# A nanobody against an Arcicella nucleotidyltransferase domain

The target is a nucleotidyltransferase domain-containing protein from Arcicella, and the binder is a 121-residue nanobody. All structures and effects on binding here are computational predictions, not measurements.

Target sequence: MVDKAFIIKDFTETMKNHYGDRLSKIILYGSYARGDFNEESDIDFLVLLNDEEVRTSKEILNTYKLLYHLTLENNIEISLSAASQKKYELATKAFYRFIKNEGITVYE

Starting nanobody: QVQLQESGGGLVQAGGSLRLSCAASGRSIRILMNGWYRQAPGKERELVATIDIDGIINYADSVRGRFTIARDNAKNTVYLQMNSLNPEDTAVYYCNAFIINRRTGIARLYWGQGTQVTVSS

## The starting interface

Numbering is sequential along each chain, with no antibody scheme. The nanobody sits on a helical face of the target. Binder L32 and M33 (CDR1), D52 and I53 (CDR2) and F98 (CDR3) surround target Y64, and D52 forms a salt bridge with target K65. Target Y68 hydrogen-bonds to binder Y37 and N96 and packs against M33, F98 and L109. Binder L109 and W111 cover target L72, while R108 pairs with target D42.

Each round makes replacements in the binder and is compared with the reference, the best design so far.

## CDR3 and CDR2 on the helical face

Round 1 combines N96F, F98V and L109P in CDR3. The variant is predicted to bind far less avidly than the reference, here the starting design. The model cannot place it with confidence. In the reference all three residues touch target Y68. Phenylalanine cannot make N96's hydrogen bond, valine has less reach than F98, and proline could disturb L109's backbone hydrogen bond to target E77. Any of these might be responsible.

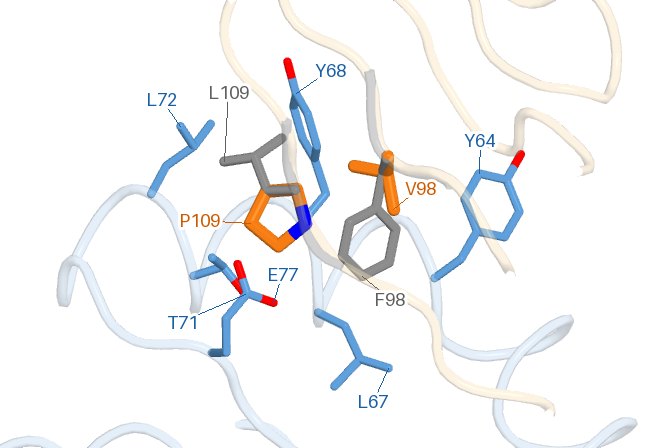
L109P and F98V laid onto the earlier pose near Y64, L67, Y68 and L72, with old side chains gray, new ones orange and target residues blue. Throughout, dashed lines are the polar contacts of just the one model drawn; the text counts only contacts that most of the models share.

Round 2 makes I100F in CDR3. From what the model says, it likely enhances binding, and it becomes the reference. I100 only grazes target I60, whereas F100 packs against T56, S57 and I60. The larger ring apparently fills unused space and may settle the surrounding loops: binder G105 gains a backbone hydrogen bond to target S81, I106 meets target F95, and R30 meets target L61.

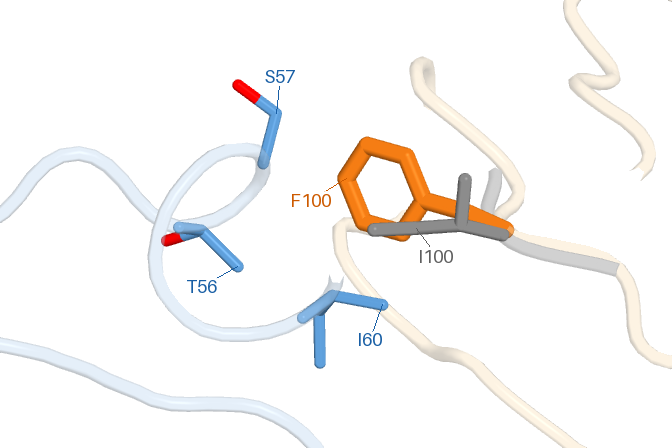
I100F beside target T56, S57 and I60, with the old binder laid onto the new pose.

Round 3 pairs D52Y in CDR2 with N96Q in CDR3. The computed outcome is strongly negative for binding. Q96 keeps the hydrogen bond and packing with target Y68. Y52 lies against target Y64 and K65 but cannot form a salt bridge, a role binder D54 picks up. Binder W111 also loses target L72 and E77. The bulkier side chains may seat the nanobody less well, though their effects cannot be separated.

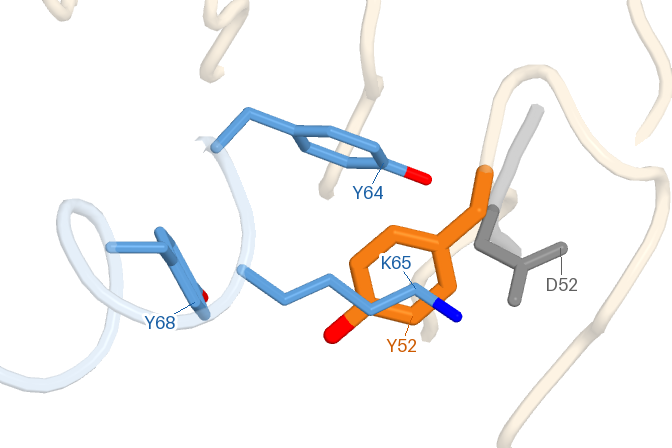
D52Y with target Y64, K65 and Y68.

Round 4 tries D52E in CDR2 with F98P and A107N in CDR3. In silico, this looks like a major downgrade, and no reliable pose emerges. E52 retains the charge that pairs with target K65. Proline, however, removes the ring lying on target Y64, L67 and Y68 and constrains the backbone. Asparagine puts a polar group where A107 touches hydrophobic target I60. Either is a plausible cause.

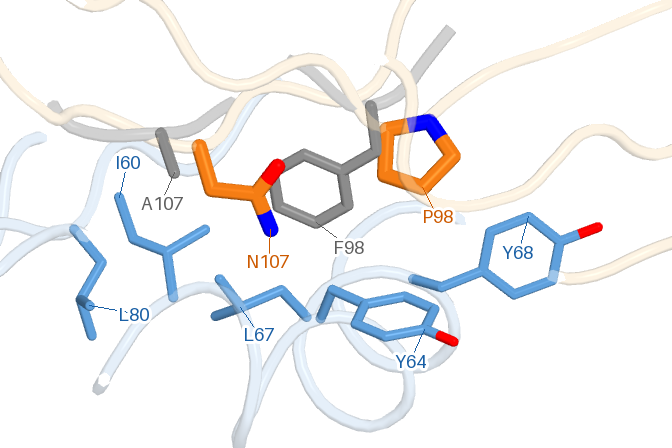
A107N and F98P with target I60, Y64, L67, Y68 and L80.

Round 5 makes F98A and R108K in CDR3. The modelled interface is likely better than that of the reference, and both replacements carry forward. K108 preserves the arginine's salt bridges to target D42 and E77, as suits a positive charge beside acidic residues. A98 gives up the ring's packing and only brushes target Y68, and binder W111 loses a hydrogen bond to E77. The contacts do not explain the gain, but they show that an aromatic at 98 is dispensable.

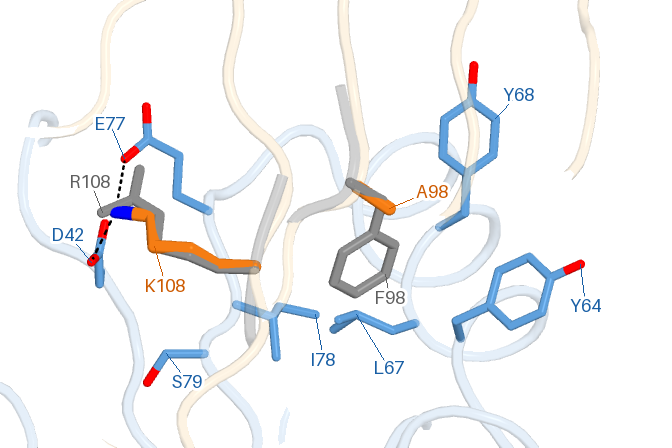
R108K and F98A with target D42, Y64, L67, Y68, E77 and S79.

## The strand edge and the CDR1 contacts

Round 6 introduces G105E and A107G in CDR3. The complex is expected to form less readily. E105 makes a salt bridge with target K93 in place of the backbone hydrogen bond to S81. G107 keeps its main-chain hydrogen bond with target strand residue L80 but loses the packing on I60. The pose shifts, taking binder L32 off target Y64 and M33 off Y68. The new charge pair apparently cannot make up for this.

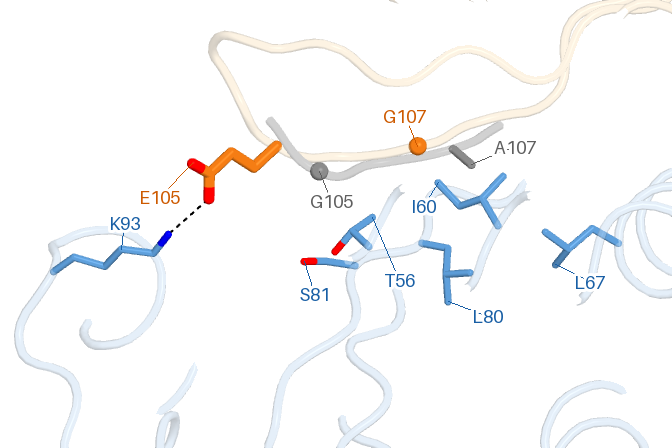
A107G and G105E with target I60, L80, S81 and K93.

Round 7 combines L32D in CDR1 with G105Q in CDR3. The variant is predicted to bind much less avidly than the reference. Its placement is too uncertain to read contacts from. Aspartate puts a charge where leucine covers the ring of target Y64, which is probably costly. Glutamine adds a side chain where G105 bonds to target S81, and may also contribute.

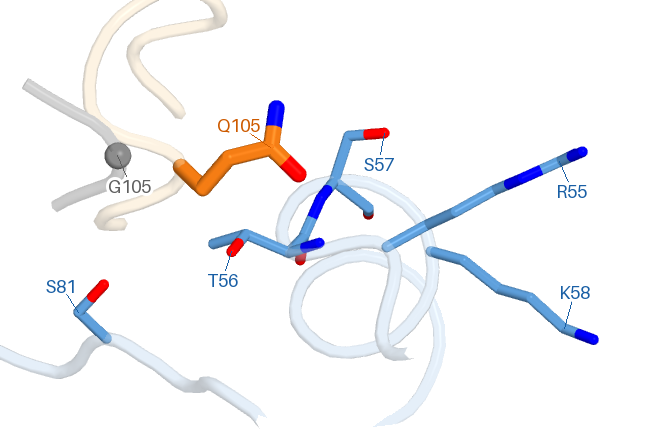
G105Q laid onto the earlier pose near target T56, S57 and S81.

Round 8 makes R30H and L32K in CDR1 and L109M in CDR3. According to the model, these likely diminish binding severely. The nanobody adopts a different pose. H30 and K32 hold no stable contact, where their predecessors touch target L61 and Y64. M109 lands on target I60, away from the leucine's site on Y68, T71 and L72. A charge at 32 is again a suspect, though untested alone.

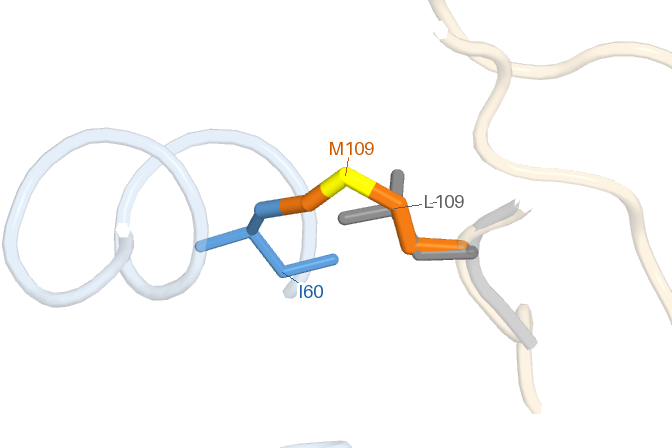
L109M by target I60, with the old binder laid onto the new pose.

Round 9 tries L32A and G35D in CDR1 with L109F in CDR3. The computed result is heavily negative for binding, with no dependable pose. Alanine shortens the side chain covering target Y64. Aspartate adds bulk and charge where G35 just reaches target Y68. Phenylalanine may fit poorly in the leucine's place among target Y68, T71 and L72.

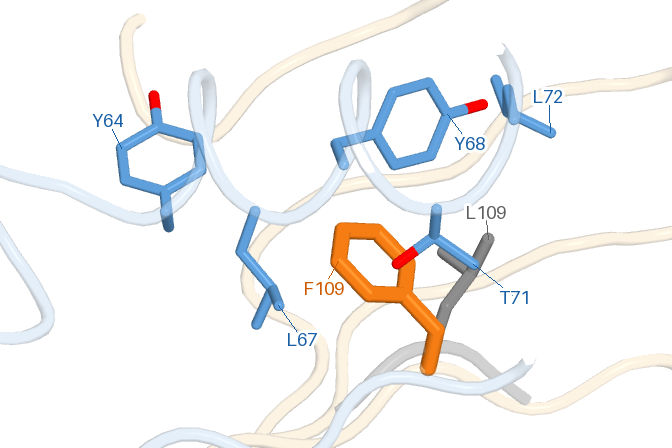
L109F laid onto the earlier pose among target Y68, T71 and L72.

Round 10 pairs R30P with G35D in CDR1. Checked in silico, it looks like a large downgrade. Again the model settles on no pose. Proline removes the long side chain resting on target L61 and restricts the loop. Both variants carrying D35 fare badly, suggesting little room for a carboxylate beside target Y68, although neither isolates it.

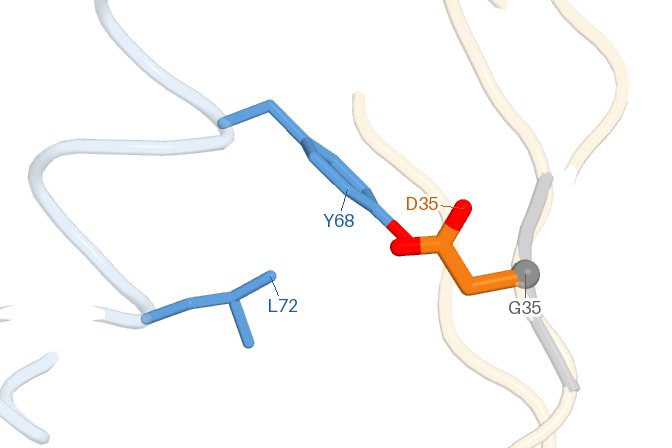
G35D laid onto the earlier pose near target Y68 and L72.

## Around target I60, Y64 and K65

Round 11 makes A98L and A107L in CDR3. The predicted interface is worse than that of the reference. In a different pose, L98 grazes target L61 instead of Y68. L107 lies on target L61 and Y64, without the alanine's I60 contact or main-chain bond to L80. Leucine may be too large for position 107 to stay against the strand.

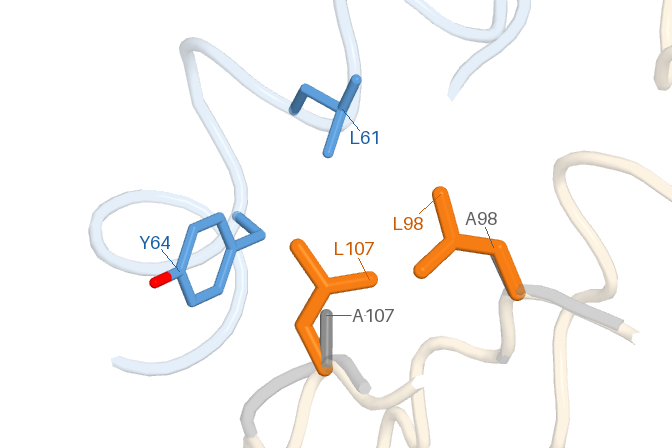
A107L and A98L near target L61 and Y64, with the old binder laid onto the new pose.

Round 12 tests A107G alone. The complex is expected to form far less readily. The main-chain bond to target L80 survives, but the I60 packing goes and the pose shifts as in round 6, with binder R30, L32 and M33 leaving target L61, Y64 and Y68. The alanine methyl thus seems to hold the loop in register, through packing or by limiting flexibility. Round 6 has the milder setback, hinting that E105 partly compensates.

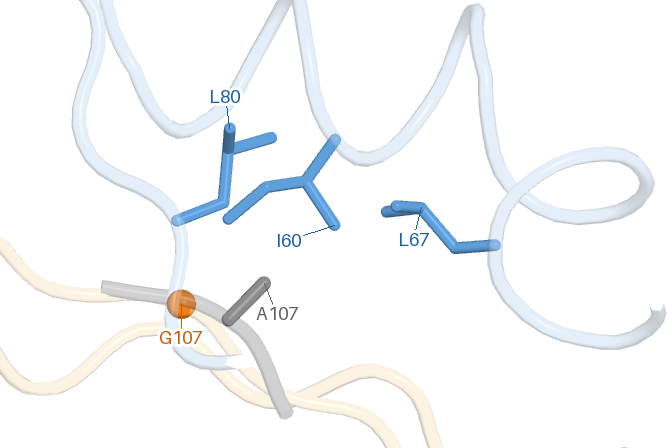
A107G with target I60, L67 and L80.

Round 13 makes M33L in CDR1. The variant is predicted to bind less avidly than the reference. L33 still touches target Y64 and Y68, but binder T50 loses its contact with Y68. Flexible, unbranched methionine probably fits these tyrosines better than branched leucine.

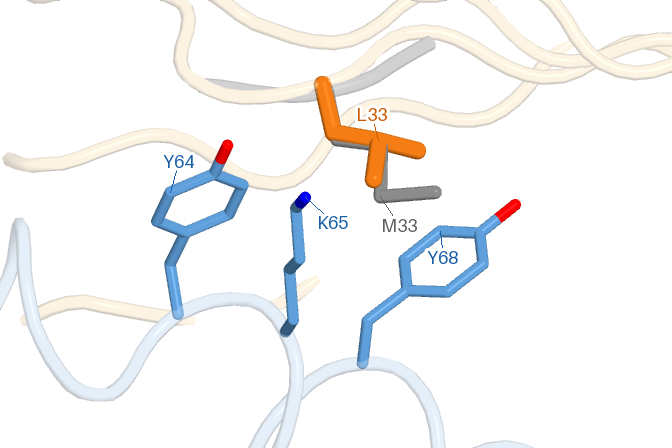
M33L with target Y64, K65 and Y68.

Round 14 combines D52T in CDR2 with G105A in CDR3. The model says these likely weaken binding greatly. T52 touches target L61, giving up Y64 and the K65 salt bridge, while A105 loses the bond to target S81 and finds no lasting partner. The pose shifts and CDR1 slips off its usual contacts. The missing charge is a reasonable, though unisolated, explanation.

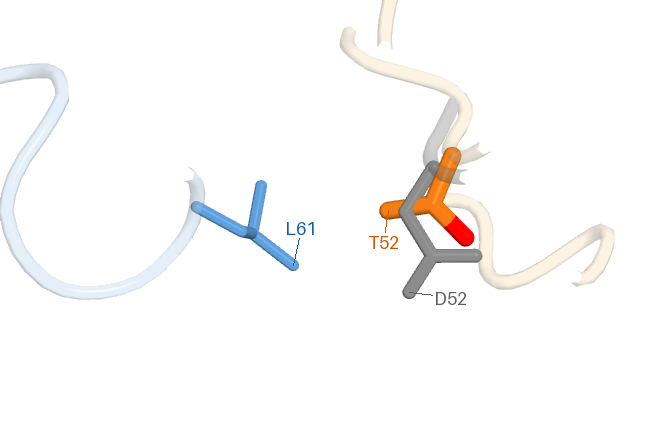
D52T by target L61, with the old binder laid onto the new pose.

Round 15 tests D52K alone. The computed effect on binding is strongly negative. K52 makes no consistent contact, and the pose shifts, moving binder L32 and M33 toward target L61. Lysine probably repels target K65, which aspartate attracts. The poor results with tyrosine and threonine also fit a need for an acid here, while glutamate appears only alongside other risky replacements.

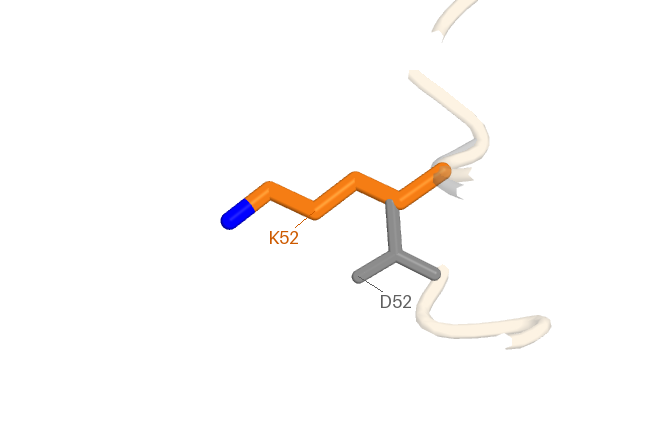
D52K, with the old binder laid onto the new pose and no target residue near enough to draw.

Round 16 brings together I53V in CDR2 with A98L and G105E in CDR3. In silico this looks like an upgrade, and it becomes the reference. V53 keeps the contact with target Y64. L98 packs on target Y64, L67 and Y68, refilling the space alanine leaves. E105 retains the backbone bond to target S81 and adds T56 packing and a K93 salt bridge. No single replacement can take the credit. However, L98 and E105 each appear earlier in poorer variants that also replace A107, which points to position 107 as the trouble there.

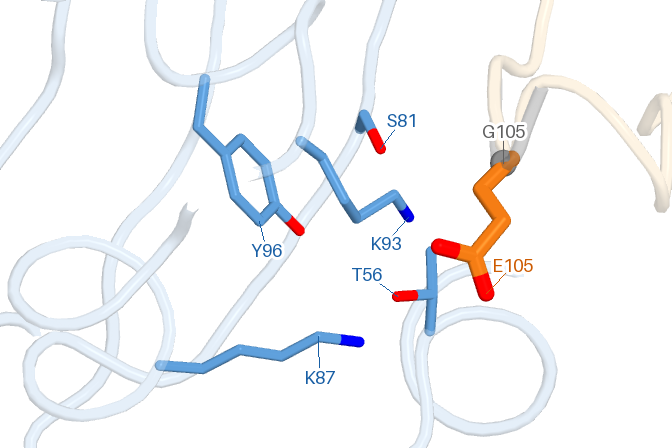
G105E with target T56, S81 and K93.

## What the target wants

The best design comes from round 16 and carries I53V, F98L, I100F, G105E and R108K. It is predicted to bind far better than the starting design, with a confidently modelled interface.

Final nanobody: QVQLQESGGGLVQAGGSLRLSCAASGRSIRILMNGWYRQAPGKERELVATIDVDGIINYADSVRGRFTIARDNAKNTVYLQMNSLNPEDTAVYYCNALIFNRRTEIAKLYWGQGTQVTVSS

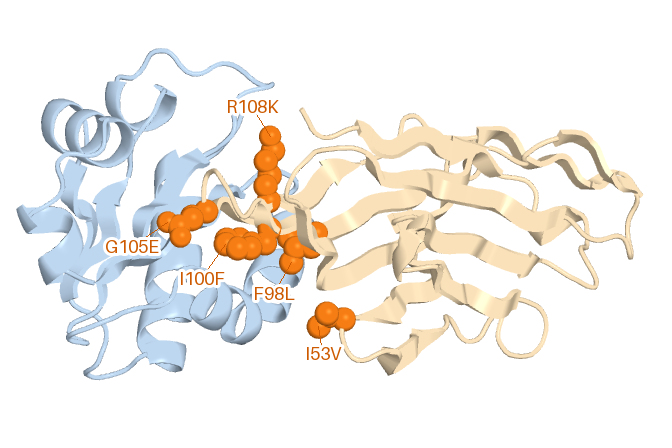
The final complex, with the target pale blue, the binder pale orange and side chains that differ from the start as orange spheres.

The predictions favor hydrophobic cover over the target's helical face. Binder L32, M33, V53 and L98 surround target Y64, L109 and W111 cover L72, and Y37 and N96 supply hydrogen bonds to Y68. An aromatic at binder 100, against target T56, S57 and I60, is the only gain shown by a lone replacement.

At the strand edge, the predictions favor alanine at 107, touching target I60 while its backbone pairs with L80. Around the rim they favor complementary charges: aspartate at 52 for target K65, glutamate at 105 for K93, and lysine at 108 near D42 and E77.

The clearest things to avoid are glycine at 107, lysine at 52 and, less severely, leucine at 33. Charges at 32 or 35, prolines in the contact loops, larger residues at 107 and replacements of L109 also accompany poorer predictions, but only in combination with other changes.